Designing a minibinder against ribosomal protein uL11

A phenylalanine, set in a strand among threonines and a valine, is the landmark of this site on large ribosomal subunit protein uL11 from Novosphingobium aromaticivorans. Around it lie helices and loops bearing charged side chains.

The target sequence: MAKKIEGYIKLQVAAGDAKPAPPIGPALGQRGVNIMEFCKQFNAATQEIEKGTPLPTVITVYADRSFTFVTKTPPATFFIKKAVGIKSGSKTPGKASAGTIKRSQLAEIAQAKMKDLNANDIDAATKIIEGSARAMGLTVVEG

The starting minibinder, 76 residues long: SGEEEYKIFFIFNAEGLSEKEIRRMFEEILRKKYPNLNITLIMKGKEAKIKARTDRERDIPDIQELMLEAKERLLQ

Predicted starting complex, target first:
């Protein structure tokens, strides 16, 4: 009640590649939103996602020209699947296991997720990602 | 669905405010209604960035409004 929403802007925005060009520039400019600031913040927020991935994004604009935005981001299983697919390539057919993933890959995924949540407990985050990988049927190897 | 997560960002000029003051205000207002909401504060120069995560799309407008309320109280 105390705060006035001036409008919503719904866009698909490319991860790490938000640009002031159409459709972002005209849509934000109509509402008085700082286009360059949005692009900067969006790109920083989505740096862990494959550049160019279309992410549904809703930008809320307020009367004082401040803004918030929300983006729909891939879950941890998406990143785990991507790491395994890149690592496996096309050569190693699975036998009993759905594939392998290195502890270094799990830590990297966890660190990216920690930037979004809380950067101070990487070991706990890594164990959570490891648990997700094992639940998917992956074998965790040292490396 | 349960696999998708929404990241909500709220950015404002926080010149003259300490990280502790900002964190306290945002947590007080947001966690009163959303006690389990994951909230992260990042200070970058004079700018504060509040990040929150939810898997409930319907909560997003309310969370954003509470974030704005927290900022307004800090700046009063």
């Amino acid at each position: 009640m105390a705060k006035k929403i001036e409008g919503y802007i719904k866009l698909q925005v490319a991860a790490g590649d938000a640009k002031p060009a159409p459709p972002i520039g005209p849509a934000l400019g109509q509402r008085g939103v700082n286009i360059m600031e949005f692009c900067k913040q969006f790109n920083a927020a989505t740096q862990e996602i494959e550049k160019g991935t279309p992410l549904p994004t809703v930008i809320t604009v307020y009367a004082d020209r401040s803004f918030t935005f929300v983006t729909k981001t891939p879950p941890a299983t998406f990143f785990i699947k991507k790491a395994v697919g890149i690592k496996s390539g096309s050569k190693t057919p699975g036998k009993a296991s759905a594939g392998t993933i290195k502890r270094s890959q799990l830590a990297e995924i966890a660190q990216a997720k920690m930037k979004d949540l809380n950067a101070n407990d990487i070991d706990a985050a890594t164990k959570i990602i490891e648990g997700s990988a094992r639940a998917m049927g992956l074998t965790v190897v040292e490396g | 669905s349960g696999e998708e997560e929404y990241k909500i960002f709220f950015i404002f000029n926080a010149e003259g405010l300490s990280e502790k003051e900002i964190r306290r205000m945002f947590e007080e207002i947001l966690r009163k209604k959303y006690p389990n909401l994951n909230i992260t504060l990042i200070m970058k120069g004079k700018e504060a960035k509040i990040k929150a995560r939810t898997d409930r799309e319907r909560d997003i407008p309310d969370i954003q409004e509470l974030m704005l309320e927290a900022k307004e109280r800090l700046l009063q």

All structures and outcomes here are computed, with nothing measured in a lab. Each design edits the parent sequence, meaning the best binder so far, and is compared with it. The first parent sequence has no reliable placement on the target.

Problem: What does Phe9Asn do in the binder's first strand?

Solution: It is predicted to impair binding. Neither version docks convincingly, so contacts cannot say why, though losing a large hydrophobic side chain may matter.

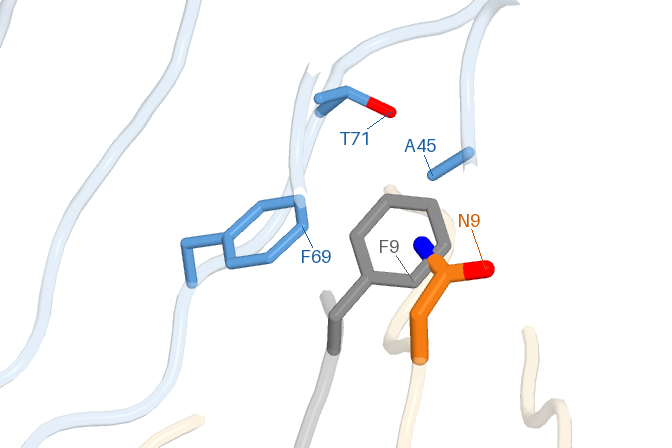
Phe9Asn near target Ala45, Phe69 and Thr71, with the old side chain gray, the new one orange and target residues blue. Each close-up shows one of several predicted models, with close polar atoms joined by dashes; some don't hold up in repeat predictions, and the text doesn't count them.

Problem: What about Glu47Asn/Glu72His, in the binder's third strand and second helix?

Solution: Predicted binding is about the same. Removing these two negative charges leaves the binder's placement unresolved.

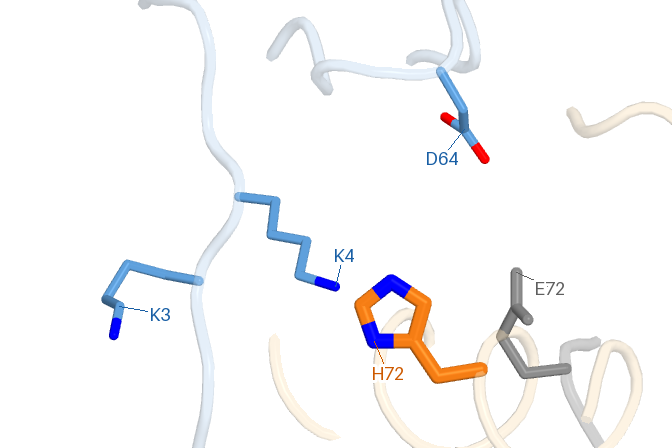
Glu72His near target Lys3, Lys4 and Asp64.

Problem: How does Lys7Asn fare in the first strand?

Solution: It is computed to be neutral. Binder Asn7 shows a backbone hydrogen bond with target Thr71, but that brings no overall gain.

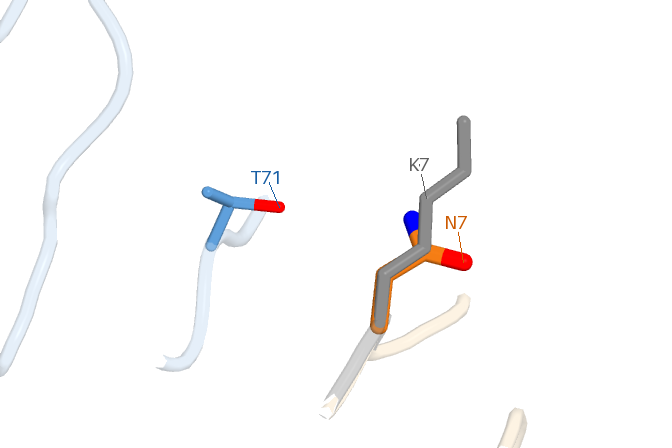
Lys7Asn beside target Thr71, with the old binder laid onto the new pose.

Problem: What happens when Phe9Tyr adds a hydroxyl to that strand?

Solution: Predicted binding hardly changes. Binder Tyr9 rests against target Ala45, Phe69 and Thr71 and pairs its backbone with Phe69. Keeping the ring may be why it is tolerated better than asparagine.

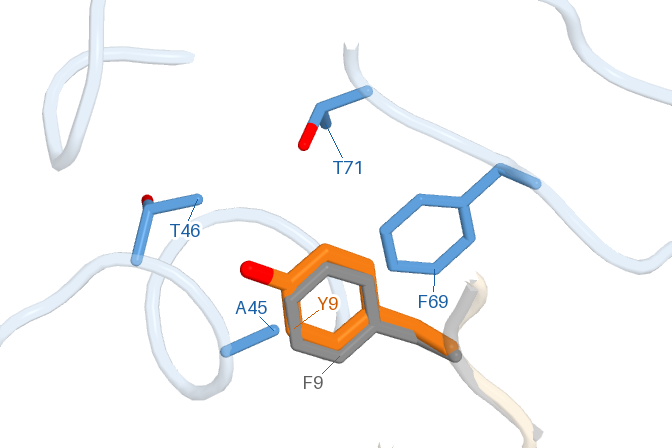
Phe9Tyr with target Ala45, Thr46, Phe69 and Thr71.

Problem: Does Arg53Glu, a charge reversal in the third strand, matter?

Solution: The computed effect is negligible. With either charge, the binder lacks a dependable position.

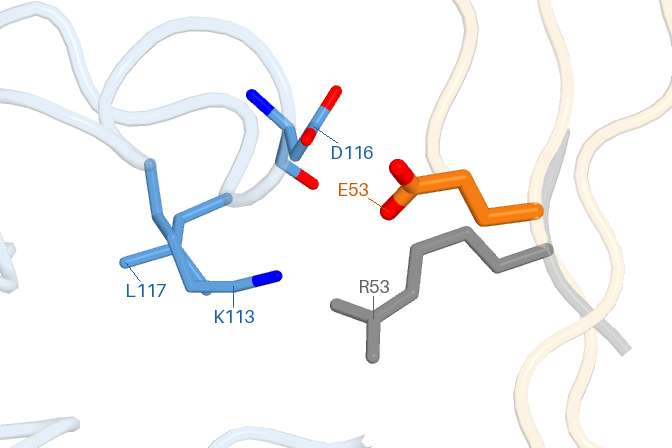
Arg53Glu near target Lys113, Asp116 and Leu117.

Problem: What does Gln64Ala do in the second helix?

Solution: This design is a poorer predicted binder. Alanine gives up an amide capable of hydrogen bonding, but both placements are too uncertain to identify a lost contact.

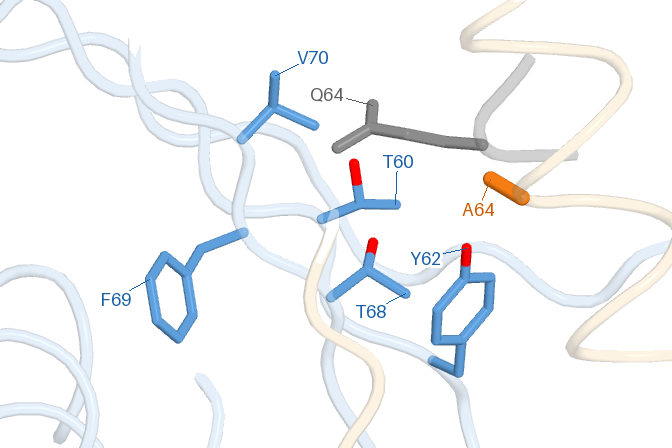
Gln64Ala with target Thr60, Tyr62, Thr68, Phe69 and Val70.

Problem: How about Glu5Asn, early in the first strand?

Solution: It is computed to be neutral, and docking remains uncertain. The starting design is still the parent sequence.

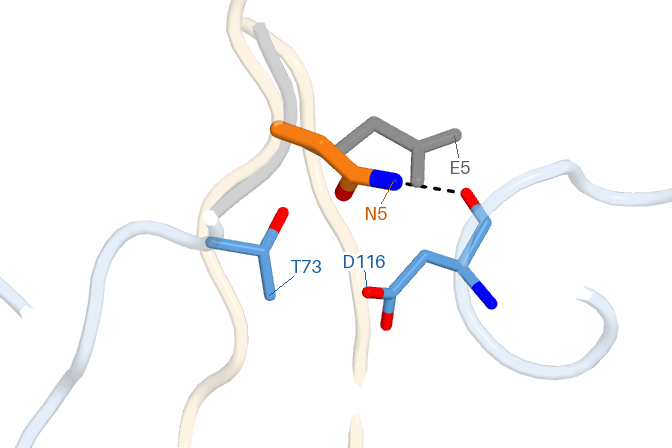
Glu5Asn near target Thr73 and Asp116.

Problem: What follows from Glu65Gln in the second helix?

Solution: It is predicted to improve binding greatly and enters the parent sequence. The binder now has a defined position, with its Gln65 lying against target Ala2 and hydrogen bonding to the backbone of target Lys3. Glutamine is uncharged and, unlike glutamate, can donate a hydrogen bond, which plausibly suits this loop.

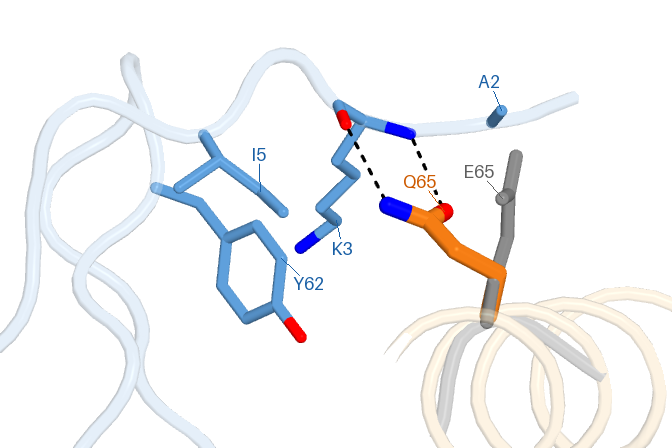
Glu65Gln with target Ala2, Lys3, Ile5 and Tyr62.

Problem: What does Lys7Asn/Lys44Arg do across the first and second strands?

Solution: The pair is predicted to destabilize the complex. Binder position 7 keeps its backbone bond with target Thr71 but trades a salt bridge to target Asp116 for a hydrogen bond. Binder position 44 loses its hydrogen bond to target Gln47 and sits against the likewise positive target Lys40. Either change could contribute.

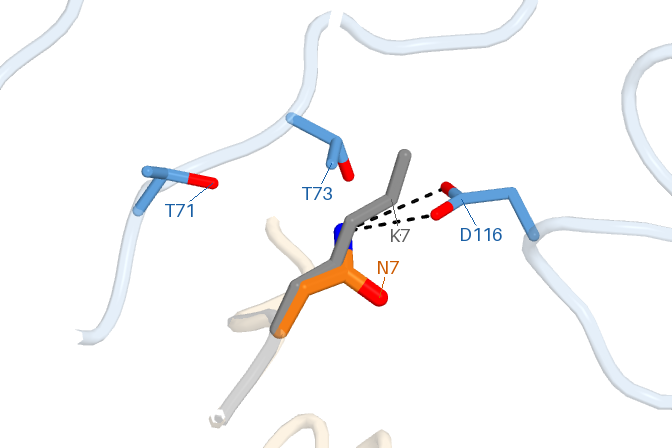
Lys7Asn with target Thr71, Thr73 and Asp116.

Problem: What if Glu3Asp shortens a side chain in the binder's opening loop?

Solution: The edit is computed to be strongly unfavorable. Binder Glu3 leans on target Ile128, whereas the aspartate design cannot be placed reliably. That contact alone hardly explains so large an effect.

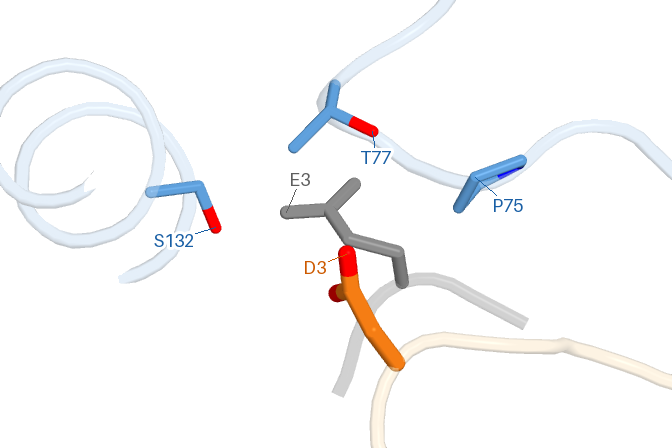
Glu3Asp near target Pro75, Thr77 and Ser132.

Problem: How does Ile60Met fare in the second helix?

Solution: It makes a far poorer predicted binder. Both side chains touch target Val70, but the binder shifts. It gains salt bridges to target Lys113 and Glu48 while losing one to Lys72, along with the contact between binder Phe9 and target Thr71. Branched isoleucine may seat the helix better than long, flexible methionine.

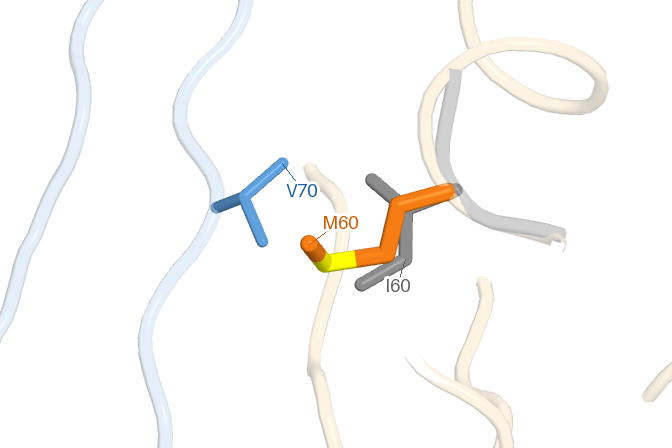
Ile60Met beside target Val70.

Problem: What does Lys7Asn do alone, with binder Gln65 present?

Solution: It is predicted to impair binding severely. The salt bridge to target Asp116 disappears, and so does any reliable docking. The starting design probably tolerates this edit because it has no settled interface to lose. The milder loss alongside Lys44Arg suggests some compensation, which the contacts do not clearly explain.

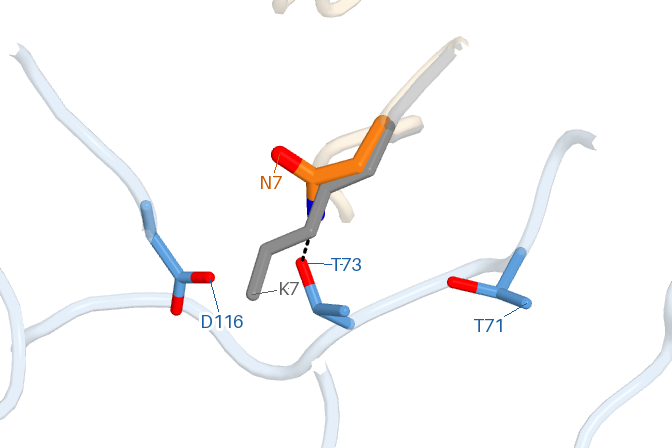
Lys7Asn near target Thr71, Thr73 and Asp116.

Problem: What comes of Glu47Leu in the third strand?

Solution: It is predicted to stabilize the complex and is carried forward. The binder gives up a salt bridge to target Lys40, and its Leu47 finds no lasting partner, so contacts do not explain the gain. Leucine may simply favor the strand's shape.

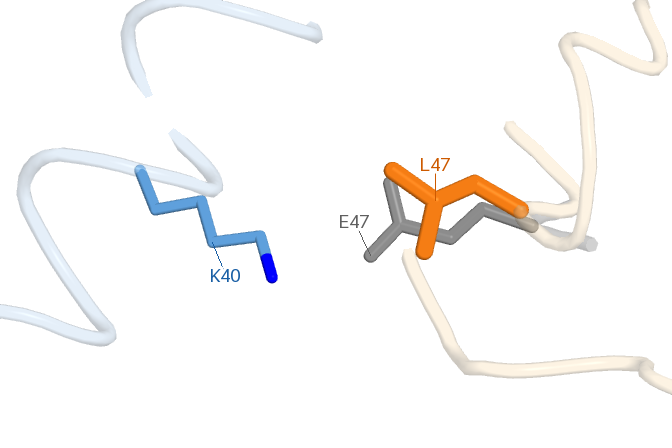
Glu47Leu beside target Lys40.

Problem: What about Glu4Trp/Asp55Gln, both in binder loops?

Solution: Together they are computed to be unfavorable. Binder Trp4 replaces a salt bridge to target Lys72 with contacts running from Lys72 to Pro75, while binder position 55 has no consistent partner before or after. The binder shifts, and its Phe9 and Ile11 lose some packing. Tryptophan's bulk may be responsible, but the pair does not isolate it.

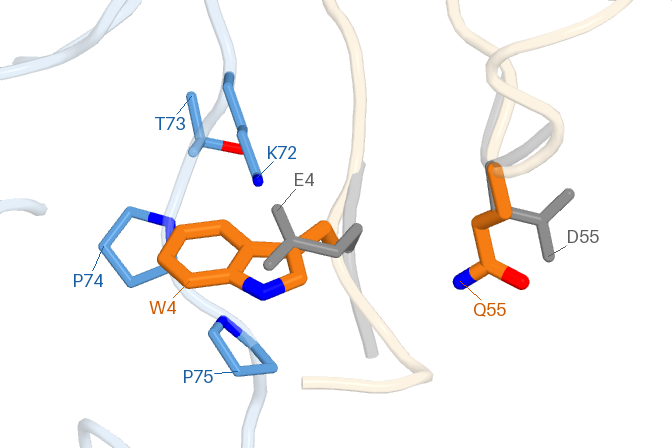
Glu4Trp/Asp55Gln with target Lys72, Thr73, Pro74 and Pro75.

Problem: How does Glu4Tyr/Lys49Val fare, in the opening loop and third strand?

Solution: This is a better predicted binder and becomes the parent sequence. Binder Tyr4 lies against target Lys72 in place of the salt bridge. Binder Val49 touches target Ala45, giving up lysine's links to target Ala44 and Glu48. Both edits exchange charge pairing for packing, and neither can take sole credit.

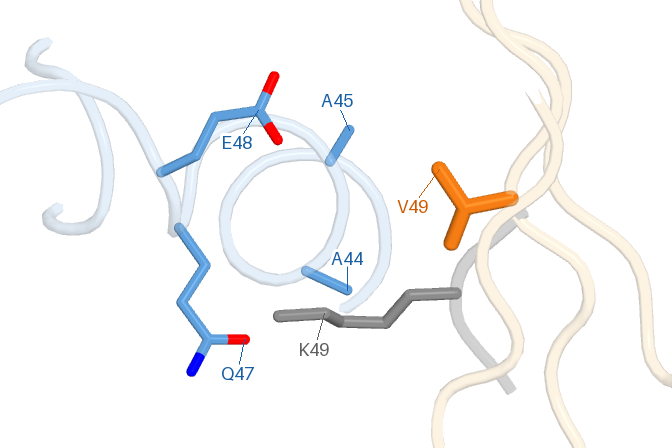
Lys49Val with target Ala44, Ala45, Gln47 and Glu48.

Problem: What does Lys44Thr do in the second strand?

Solution: Predicted binding is about level, so the parent sequence keeps lysine. Threonine loses the contacts with target Ala44 but still hydrogen bonds to target Gln47. Binder Val49 now reaches Ala44, perhaps compensating.

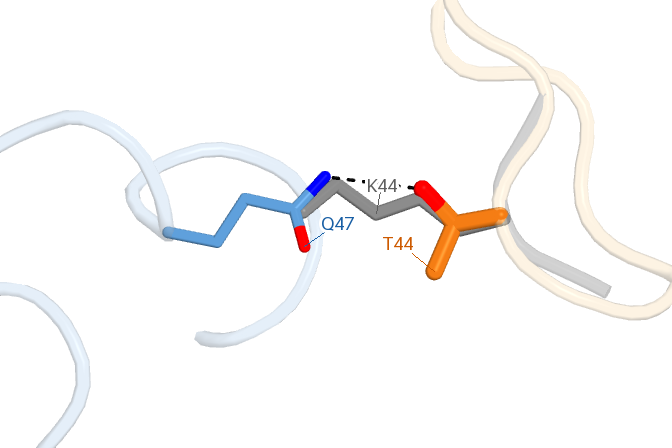
Lys44Thr beside target Gln47.

Problem: What does Glu3Asp do in the current parent sequence?

Solution: Here it is computed to be neutral and is not kept. Binder Glu3 only grazes target Pro75, and Asp3 brushes target Thr73, Leu117, Asn118 and Ile128. The binder shifts and gains backbone bonds to target Asp116 and Asn118. The earlier penalty appears to depend on the surrounding sequence.

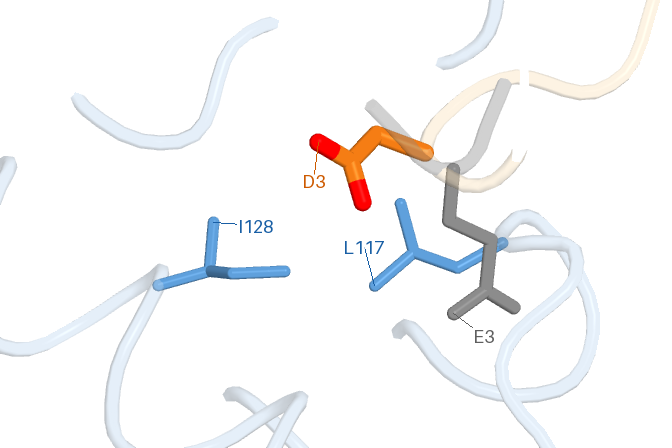
Glu3Asp near target Leu117 and Ile128.

Problem: What happens when Ile11Gly removes a side chain from the first strand?

Solution: The edit is computed to be favorable and is kept. Packing against target Gln41, Ala45 and Phe69 gives way to a hydrogen bond from the binder's backbone to Gln41. Binder Leu47 also reaches Gln41, while binder Val49 leaves Ala45. Glycine may let the sheet sit closer to this target helix.

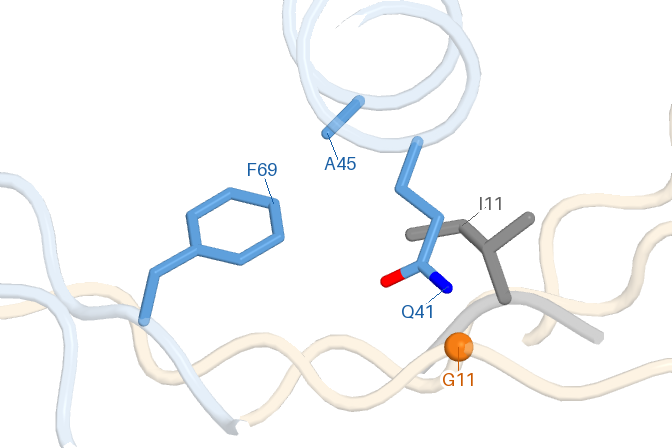
Ile11Gly with target Gln41, Ala45 and Phe69.

Problem: How does Phe9Tyr fare with binder Gly11 nearby?

Solution: Predicted binding is essentially unchanged, and phenylalanine stays. Both rings meet target Ala45, Phe69 and Thr71, with the same backbone pairing. Elsewhere, the binder gains contacts with target Asn118 and loses its salt bridge to target Lys113.

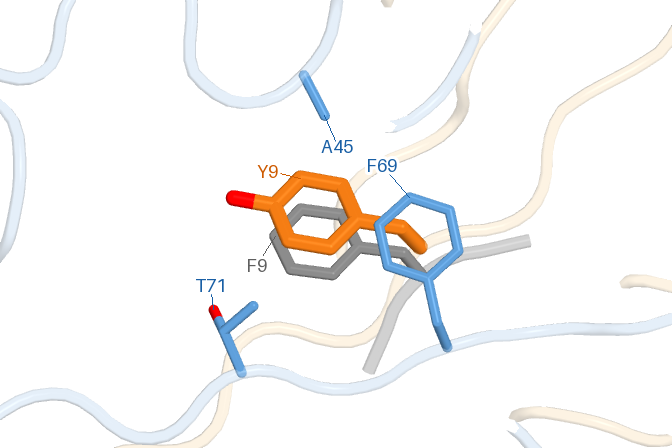
Phe9Tyr with target Ala45, Phe69 and Thr71.

The best design overall carries Glu4Tyr/Ile11Gly/Glu47Leu/Lys49Val/Glu65Gln. It is a far better predicted binder than the start, with a confidently modelled interface.

Its sequence: SGEYEYKIFFGFNAEGLSEKEIRRMFEEILRKKYPNLNITLIMKGKLAVIKARTDRERDIPDIQQLMLEAKERLLQ

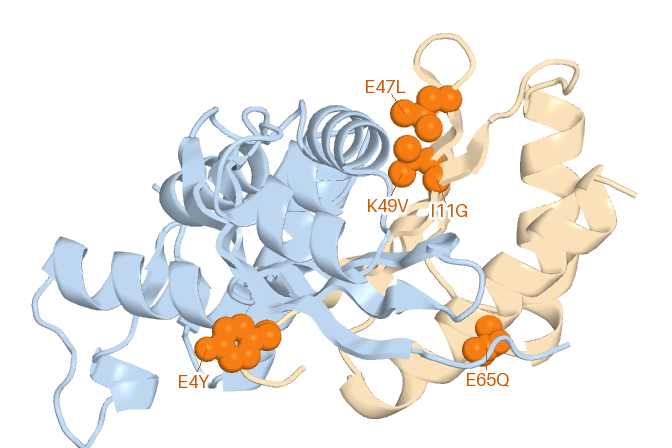
The final complex, with the target pale blue, the binder pale orange and side chains that differ from the start as orange spheres.

The predictions favor a binder that extends the target's sheet, pairing the backbones of binder positions 5, 7 and 9 with target Thr73, Thr71 and Phe69. Along that binder strand, they favor lysine at 7 opposite target Asp116, an aromatic ring at 9 and glycine at 11 beside target Gln41. Binder Glu5 adds a salt bridge to target Lys113, while binder Tyr6 and Ile8 cover target Val70.

On the binder's second helix, the preferred residues are isoleucine at 60 against target Val70, glutamine at 64 bonding to target Thr68 and, above all, glutamine at 65 bonding to the backbone of target Lys3. Leucine at binder position 47 suits the face toward target Lys40 and Gln41, and binder Val49 and Tyr4 are favored as a pair.

The predictions argue against asparagine at binder positions 7 or 9, methionine at 60, alanine at 64 and glutamate at 65, and they suggest caution with aspartate at 3 or tryptophan at 4. Salt bridges are best judged individually: the one to target Asp116 appears important, while those to target Lys40, Glu48 and Lys72 can be given up in a better predicted binder.